The target was the C2 B9-type domain of human B9 domain-containing protein 2, a component of the ciliary transition zone. Its site consisted mainly of beta strands, offering backbone edges for pairing and a row of hydrophobic side chains, bordered by loops.

Target sequence: AEVHVIGQIIGASGFSESSLFCKWGIHTGAAWKLLSGVREGQTQVDTPQIGDMAYWSHPIDLHFATKGLQGWPRLHFQVWSQDSFGRCQLAGYGFCHVPSSPGTHQLACPTWRPLGS

The starting design was a 70-residue minibinder: MSKEEKADKLLEKIKERAIEVIKKIAKERGEDDASPYIASLKVPSVKEILEENKGTPYSPLIFKLIIIKN

This is the structural model for those sequences.
């Protein structure tokens, strides 16, 4: 079977940091083969106004072949902040499964901060 | 162009890409009409997506995905 995952990372809300970007990746089980696209990427930096969310509008366009449902694709991401000197700090981390049903899906994936980092 | 307008423009390109894929799959199956699948693609505006996710108790990362299985 073949699966197309087409969409975008629109942005992230609820972060207090002033300059943000997102690193993302997709993981699949051994029966899954990526036919086109790339398994990971990084957005540009966005500097939202106070009270606004970060907007990245980062496209995702992936095409997989699979022999079964085992190892269904999982998106993972890291939200990073950048200071005025270019130093980066992890602001949040999260993951969620790509929906298994065909159709249009709108996802809001929770994040959490690294403890003690 | 505003950040929301840019995101909406990308959503339109994403819809066009999804339609292209649906038509290709329909052709590969010998089906002449992809219109029912295309008509079922509802792509809300970025503003609508953000309003639906406003007020969550955590810091969500917001995605819009179109999944097509063959």
């Amino acid at each position: 079977a073949e699966v197309h995952v087409i969409g975008q990372i629109i942005g992230a809300s609820g972060f207090s940091e002033s300059s943000l970007f997102c690193k993302w990746g997709i993981h699949t089980g051994a029966a899954w083969k990526l036919l086109s696209g790339v398994r990971e990427g990084q957005t540009q930096v966005d500097t939202p106004q106070i009270g606004d969310m970060a907007y990245w509008s980062h496209p995702i366009d992936l095409h997989f072949a699979t022999k079964g449902l085992q190892g269904w694709p999982r998106l993972h991401f890291q939200v990073w902040s950048q200071d005025s000197f270019g130093r980066c700090q992890l602001a949040g981390y999260g993951f969620c499964h790509v929906p298994s049903s065909p159709g249009t899906h709108q996802l809001a994936c929770p994040t959490w901060r690294p403890l003690g980092s | 162009m505003s950040k929301e307008e840019k995101a909406d423009k990308l959503l339109e390109k994403i819809k066009e890409r999804a339609i292209e894929v649906i038509k290709k799959i329909a052709k590969e199956r010998g089906e002449d009409d992809a219109s029912p699948y295309i008509a079922s693609l509802k792509v809300p505006s970025v503003k609508e997506i953000l309003e639906e996710n406003k007020g969550t108790p955590y810091s969500p990362l917001i995605f819009k995905l179109i999944i097509i299985k063959n």

All effects on binding described here came from a model that predicts structures, as did the structures themselves, and none was measured in a laboratory.

The binder's C-terminal strand lay between two target strands, pairing with E2 to G11 on one side and G103 to C109 on the other. Its first helix crossed target I6, Q8 and D61, and its third helix met target I10, M53, Y55 and Q106. Each trial made substitutions in the template, meaning the best design so far, and was compared with it.

Trial 1, A7Y/L41F/S59T, underperformed the template in silico. Binder A7, in the first helix, had made a backbone hydrogen bond to target Q8. In the binder's loops, L41 had grazed target T104, and S59 had hydrogen-bonded to target G14 and T111. All three substitutions added bulk, but the variant could not be placed reliably, so crowding remained a guess.

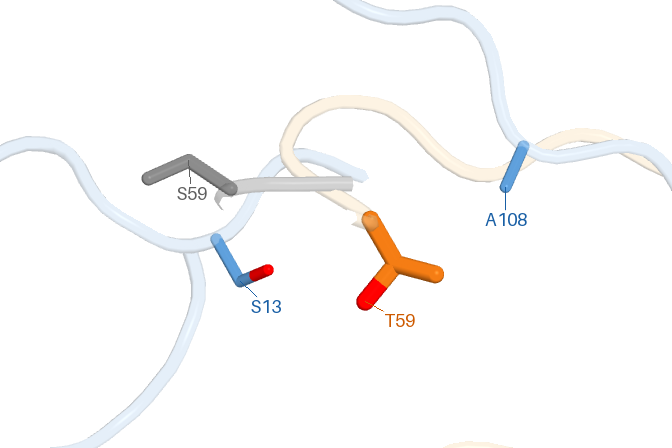
S59T with target S13 and A108, the old binder overlaid on the new pose; the old side chain is gray, the new one orange and target residues blue. The close-ups each come from a single predicted structure, whose polar contacts are dashed; the text counts only contacts that most of the models share.

With K3Y/K69I, trial 2 also underperformed in silico. Binder K3 had formed a salt bridge with target D46 and leaned on Y55, while K69, near the strand's end, had touched target P102. No dependable pose emerged. Tyrosine could not supply the salt bridge, a plausible cost, though neither substitution was tested alone.

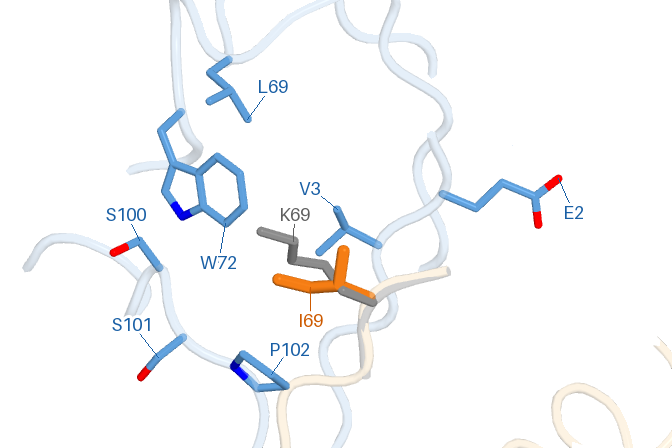
K69I with target V3, W72 and P102.

Trial 3 introduced L50E and underperformed in silico. This third-helix leucine had rested against target M53 and Y55. The new contacts were uncertain, but a carboxylate probably suited that largely nonpolar patch poorly.

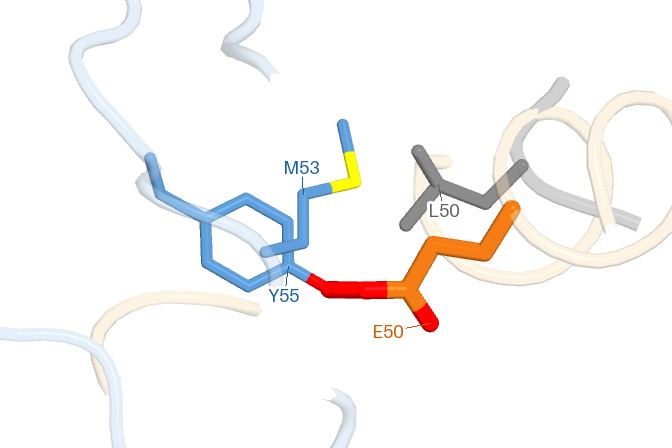
L50E with target M53 and Y55.

L41N/L65F, in trial 4, underperformed in silico. Binder L41 had been marginal to the interface, whereas L65 had packed against target V5 and paired with the H105 backbone. A rigid ring may have been too large there, although the uncertain pose and the accompanying loop substitution left this open.

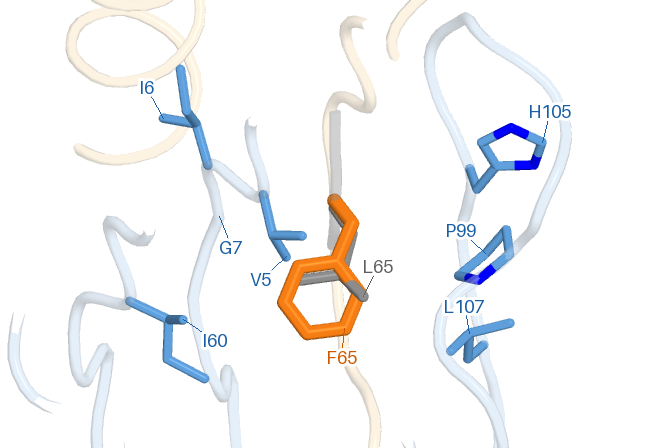
L65F with target V5, H105 and L107.

Trial 5 combined A7L/L65F and likewise underperformed in silico, yielding no trustworthy complex. It enlarged the alanine beside target Q8 and the leucine beside target V5. Both L65F and a larger residue at binder position 7 had now appeared in two setbacks, suggesting limited room without proving it for either.

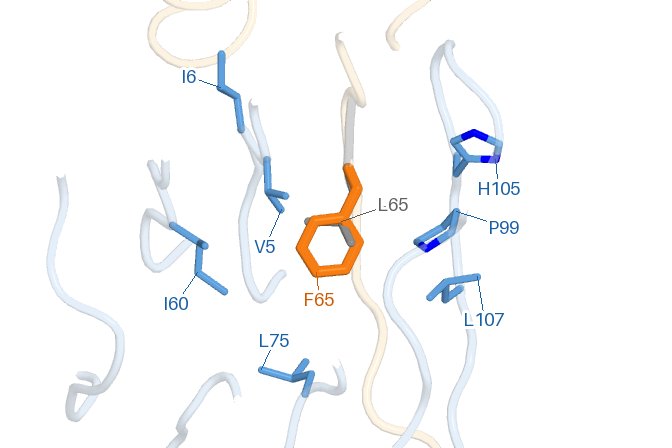
L65F with target V5, L75 and L107.

In trial 6, R17Y underperformed in silico. The first-helix arginine had lain against target I6 and formed a salt bridge with D61. Tyrosine's placement was unclear, but losing the positive charge opposite an aspartate was a likely cause.

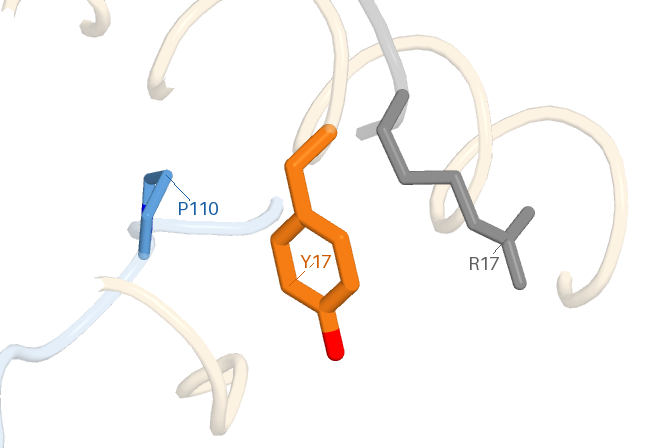
R17Y with target P110, the old binder overlaid on the new pose.

Trial 7, L10Y, roughly matched the template in silico and was not kept. Leucine in the first helix had touched target Q8, S57 and P59, while tyrosine retained only S57. Binder A7 lost its hydrogen bond to target Q8, and binder K3 gained one to the target T47 backbone, so gains and losses may have cancelled.

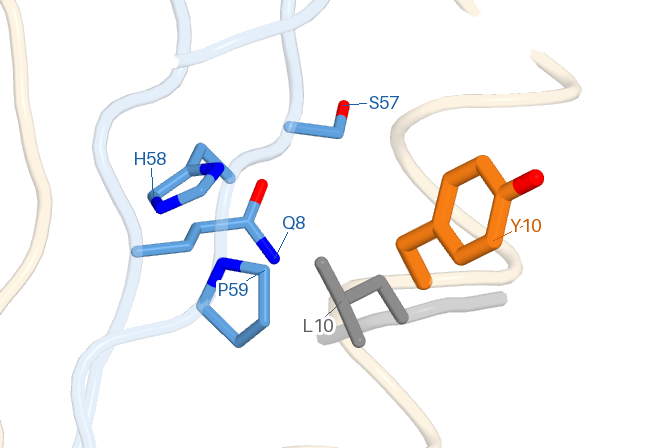
L10Y with target Q8, S57 and P59.

Y58M/I68T/K69F came out about level in silico in trial 8. Binder loop residue Y58 had touched target P110; methionine instead reached F15, T111, W112 and R113. On the strand, T68 preserved the backbone pairing with target H4, and F69 added target V3, W72 and S101 to the P102 contact. However, the pose shifted, and the first helix lost its contacts with target D46 and Y55, perhaps offsetting the new packing. The template was unchanged.

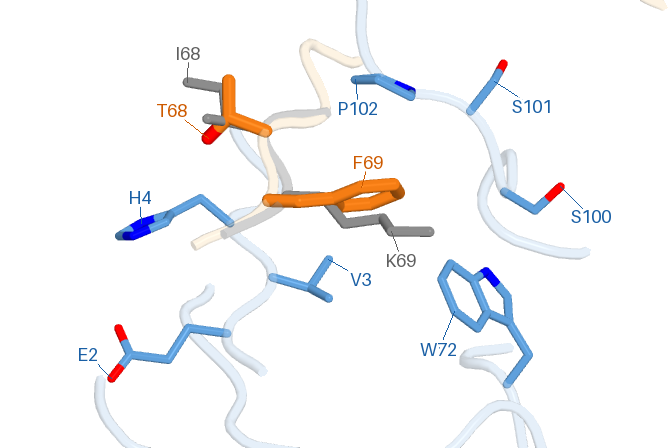
K69F and I68T with target V3, H4, W72 and P102.

Trial 9 made A18F/I49S/N70L, which underperformed in silico. Binder A18 had only brushed target I6, I49 had covered target I10 and Q106, and N70 had paired with the target E2 backbone. Serine may have given up useful packing, or phenylalanine crowded the first helix, but there was no credible pose to distinguish these possibilities.

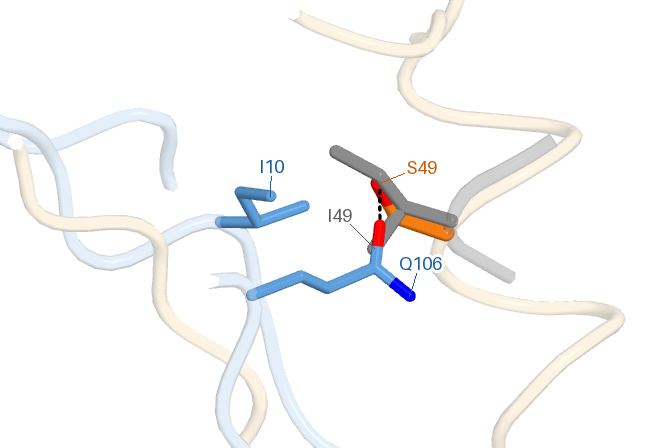
I49S with target I10 and Q106.

I66R/N70G underperformed in silico in trial 10. Both strand positions had contributed backbone hydrogen bonds, to target I6 and E2 respectively. The variant's geometry was unresolved, but trading a beta-branched residue for arginine and adding a flexible glycine may have destabilized the strand.

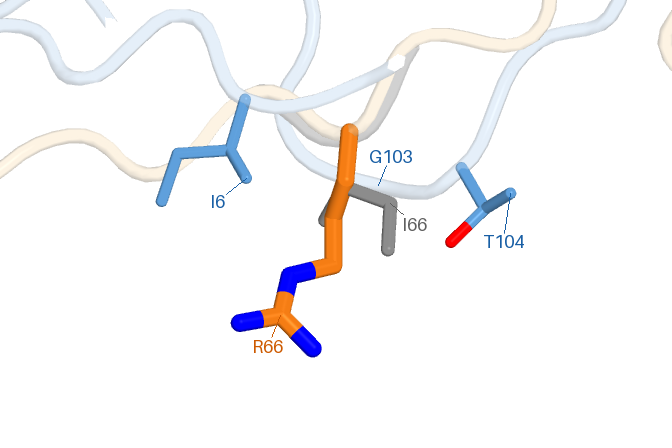
I66R with target I6, G103 and T104.

Trial 11, N53L, probably underperformed in silico. This third-helix asparagine had scarcely reached target A108, and the variant was not placed with confidence, so the contacts offered no explanation. The starting design remained the template.

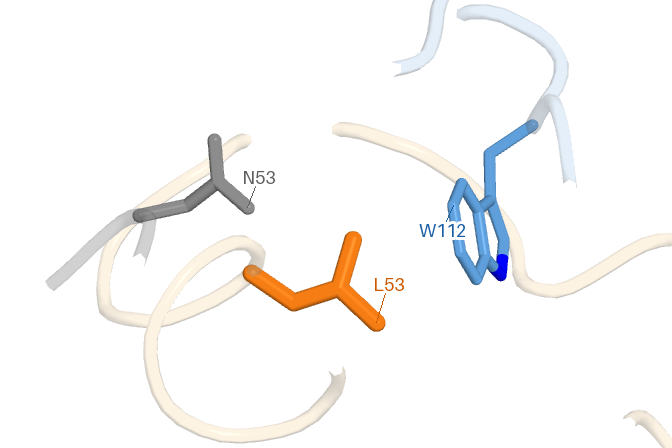
N53L with target W112, the old binder overlaid on the new pose.

In trial 12, R17K/F63I outperformed the template in silico by a large margin. Lysine preserved the salt bridge to target D61 and the contact with I6. On the strand, F63 had touched target I9, L75, F77, L107 and C109; isoleucine kept just I9 and F77, plus the backbone pairing with L107. Nearby, binder L61 exchanged target I9 for V79 and T111, and binder I62 gained target A108, while binder E4 left target Y55. A compact, strand-favoring residue may have let its neighbors settle better despite making fewer contacts itself, though the substitutions were not separated. Both were carried forward.

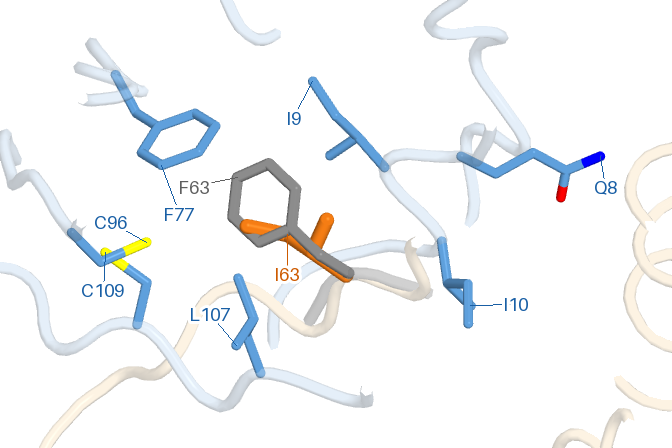
F63I with target I9, F77, L107 and C109.

Trial 13, L10M/I14V/K69F, outperformed this new template in silico and replaced it. Binder L10 had packed against target S57 and made a backbone hydrogen bond to Q8; methionine lost that bond but spread across Q8, S57 and P59. At binder position 14, packing moved from target G7 and Q8 to I6 and G7. Binder F69 gave up lysine's hydrogen bond to the target S100 backbone, kept W72 and P102, and added V3 and S101. An aromatic ring plausibly suited that nonpolar cluster, but the gain belonged to the three substitutions together.

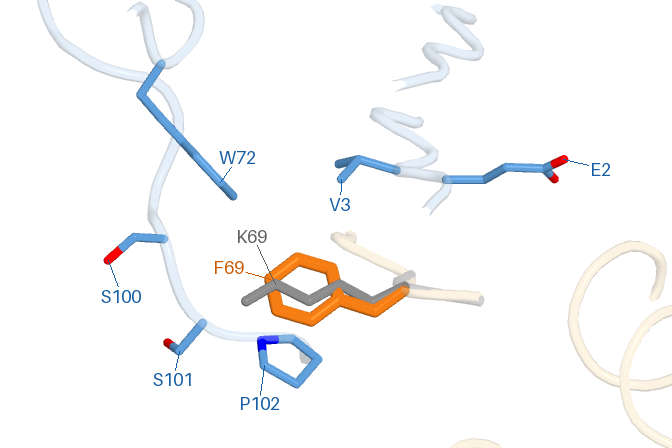
K69F with target V3, W72, S101 and P102.

K64F alone, in trial 14, outperformed the template in silico and was kept. This strand position retained its backbone pairing with target Q8, while its packing moved from H105 and Q106 to T104 and H105. Binder N53 gained a hydrogen bond to target Q106, and binder L61 lost target V79. The ring may have covered the neighboring strand better than a flexible lysine while leaving target Q106 more accessible.

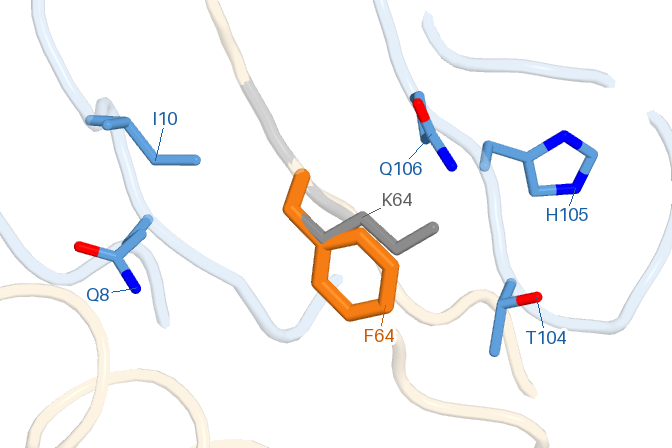
K64F with target Q8, T104, H105 and Q106.

Trial 15 tested Y58K/L61I, which probably underperformed in silico and was dropped. Lysine kept the loop's contacts with target P110 and T111 and added W112. Isoleucine, at the start of the strand, held target F77 and T111 but exchanged W56 for V79. Binder A7 also lost its hydrogen bonds to target Q8 and S57, although binder M10 gained one to Q8. These mixed changes pointed to no clear cause.

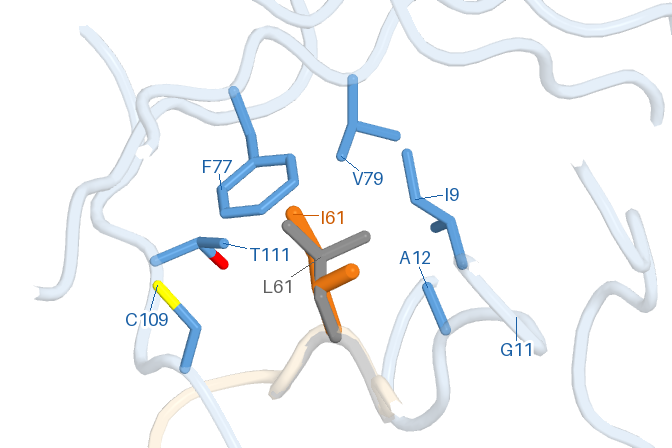
L61I with target F77, V79 and T111.

K17R/N53L, in trial 16, performed about on par with the template in silico and was not adopted. Arginine met target I6 and D61 as lysine had, salt bridge included. Leucine traded asparagine's hydrogen bond to target Q106 for packing against Q106 and A108, and binder E52 lost its bond to Q106 too. Either positive residue seemed acceptable at position 17, hinting that F63I mattered more in trial 12, although N53L confounded the comparison.

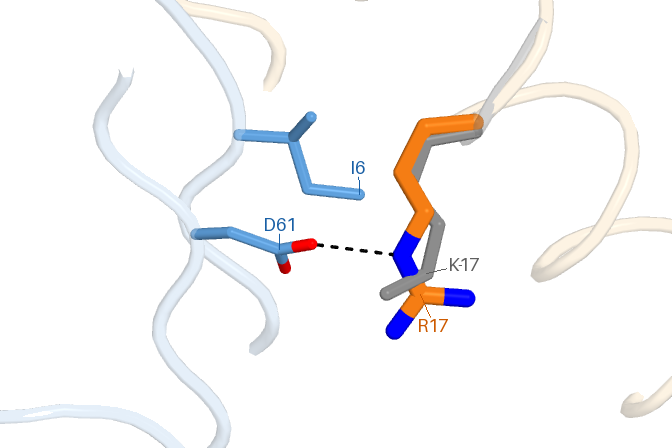
K17R with target I6 and D61.

In trial 17, I63L probably underperformed in silico and was not kept. Isoleucine had packed against target I9 and F77 and paired with the L107 backbone; leucine showed only a backbone hydrogen bond to Q8. Because the two side chains are the same size, shape and strand preference were the likelier explanation.

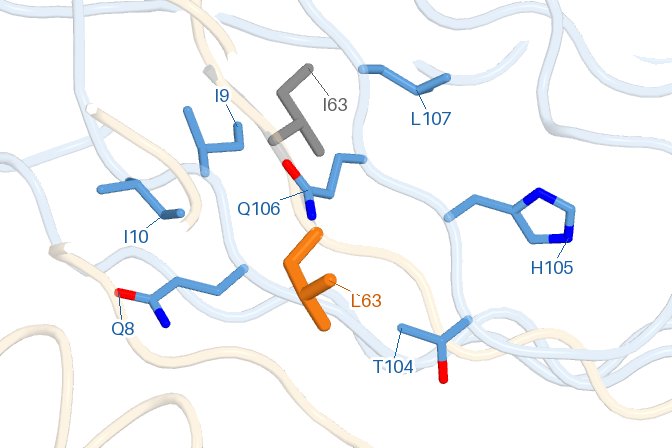
I63L with target Q8, I9 and L107.

The best design was the template from trial 14, carrying L10M/I14V/R17K/F63I/K64F/K69F. It far outperformed the starting design in silico, and its interface was predicted with confidence.

Final sequence: MSKEEKADKMLEKVKEKAIEVIKKIAKERGEDDASPYIASLKVPSVKEILEENKGTPYSPLIIFLIIIFN

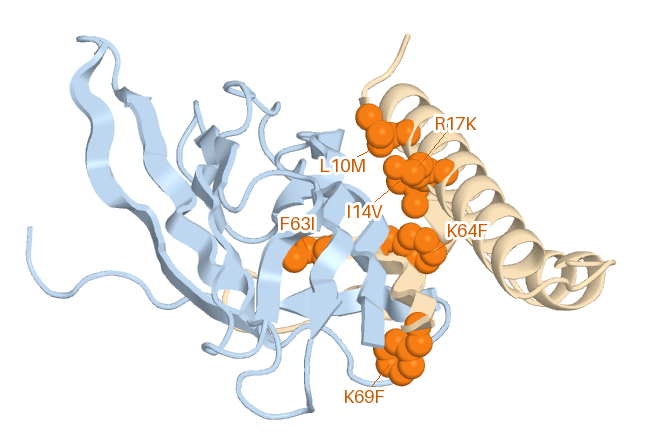
The whole final complex, with the target pale blue, the binder pale orange and side chains that differ from the start as orange spheres.

The predictions favored a binder strand, positions 61 to 70, paired with the target along both edges and rich in hydrophobic side chains. The best-supported choices were phenylalanine at 64, over target T104 and H105, and, less certainly, isoleucine at 63, against target I9 and F77. Leucines at 61 and 65 and isoleucine at 67 supplied further packing. Phenylalanine at 69, beside target W72, was favored in combination with methionine at 10 and valine at 14. On the helices, the predictions preferred a positive charge at 17, opposite target D61, and a nonpolar residue at 50, against target M53 and Y55, and they disfavored tyrosine and glutamate at those respective positions. Weaker evidence from combined substitutions argued against enlarging binder positions 7 or 65, removing the charge at 3, or replacing the isoleucines at 49 and 66 with polar residues.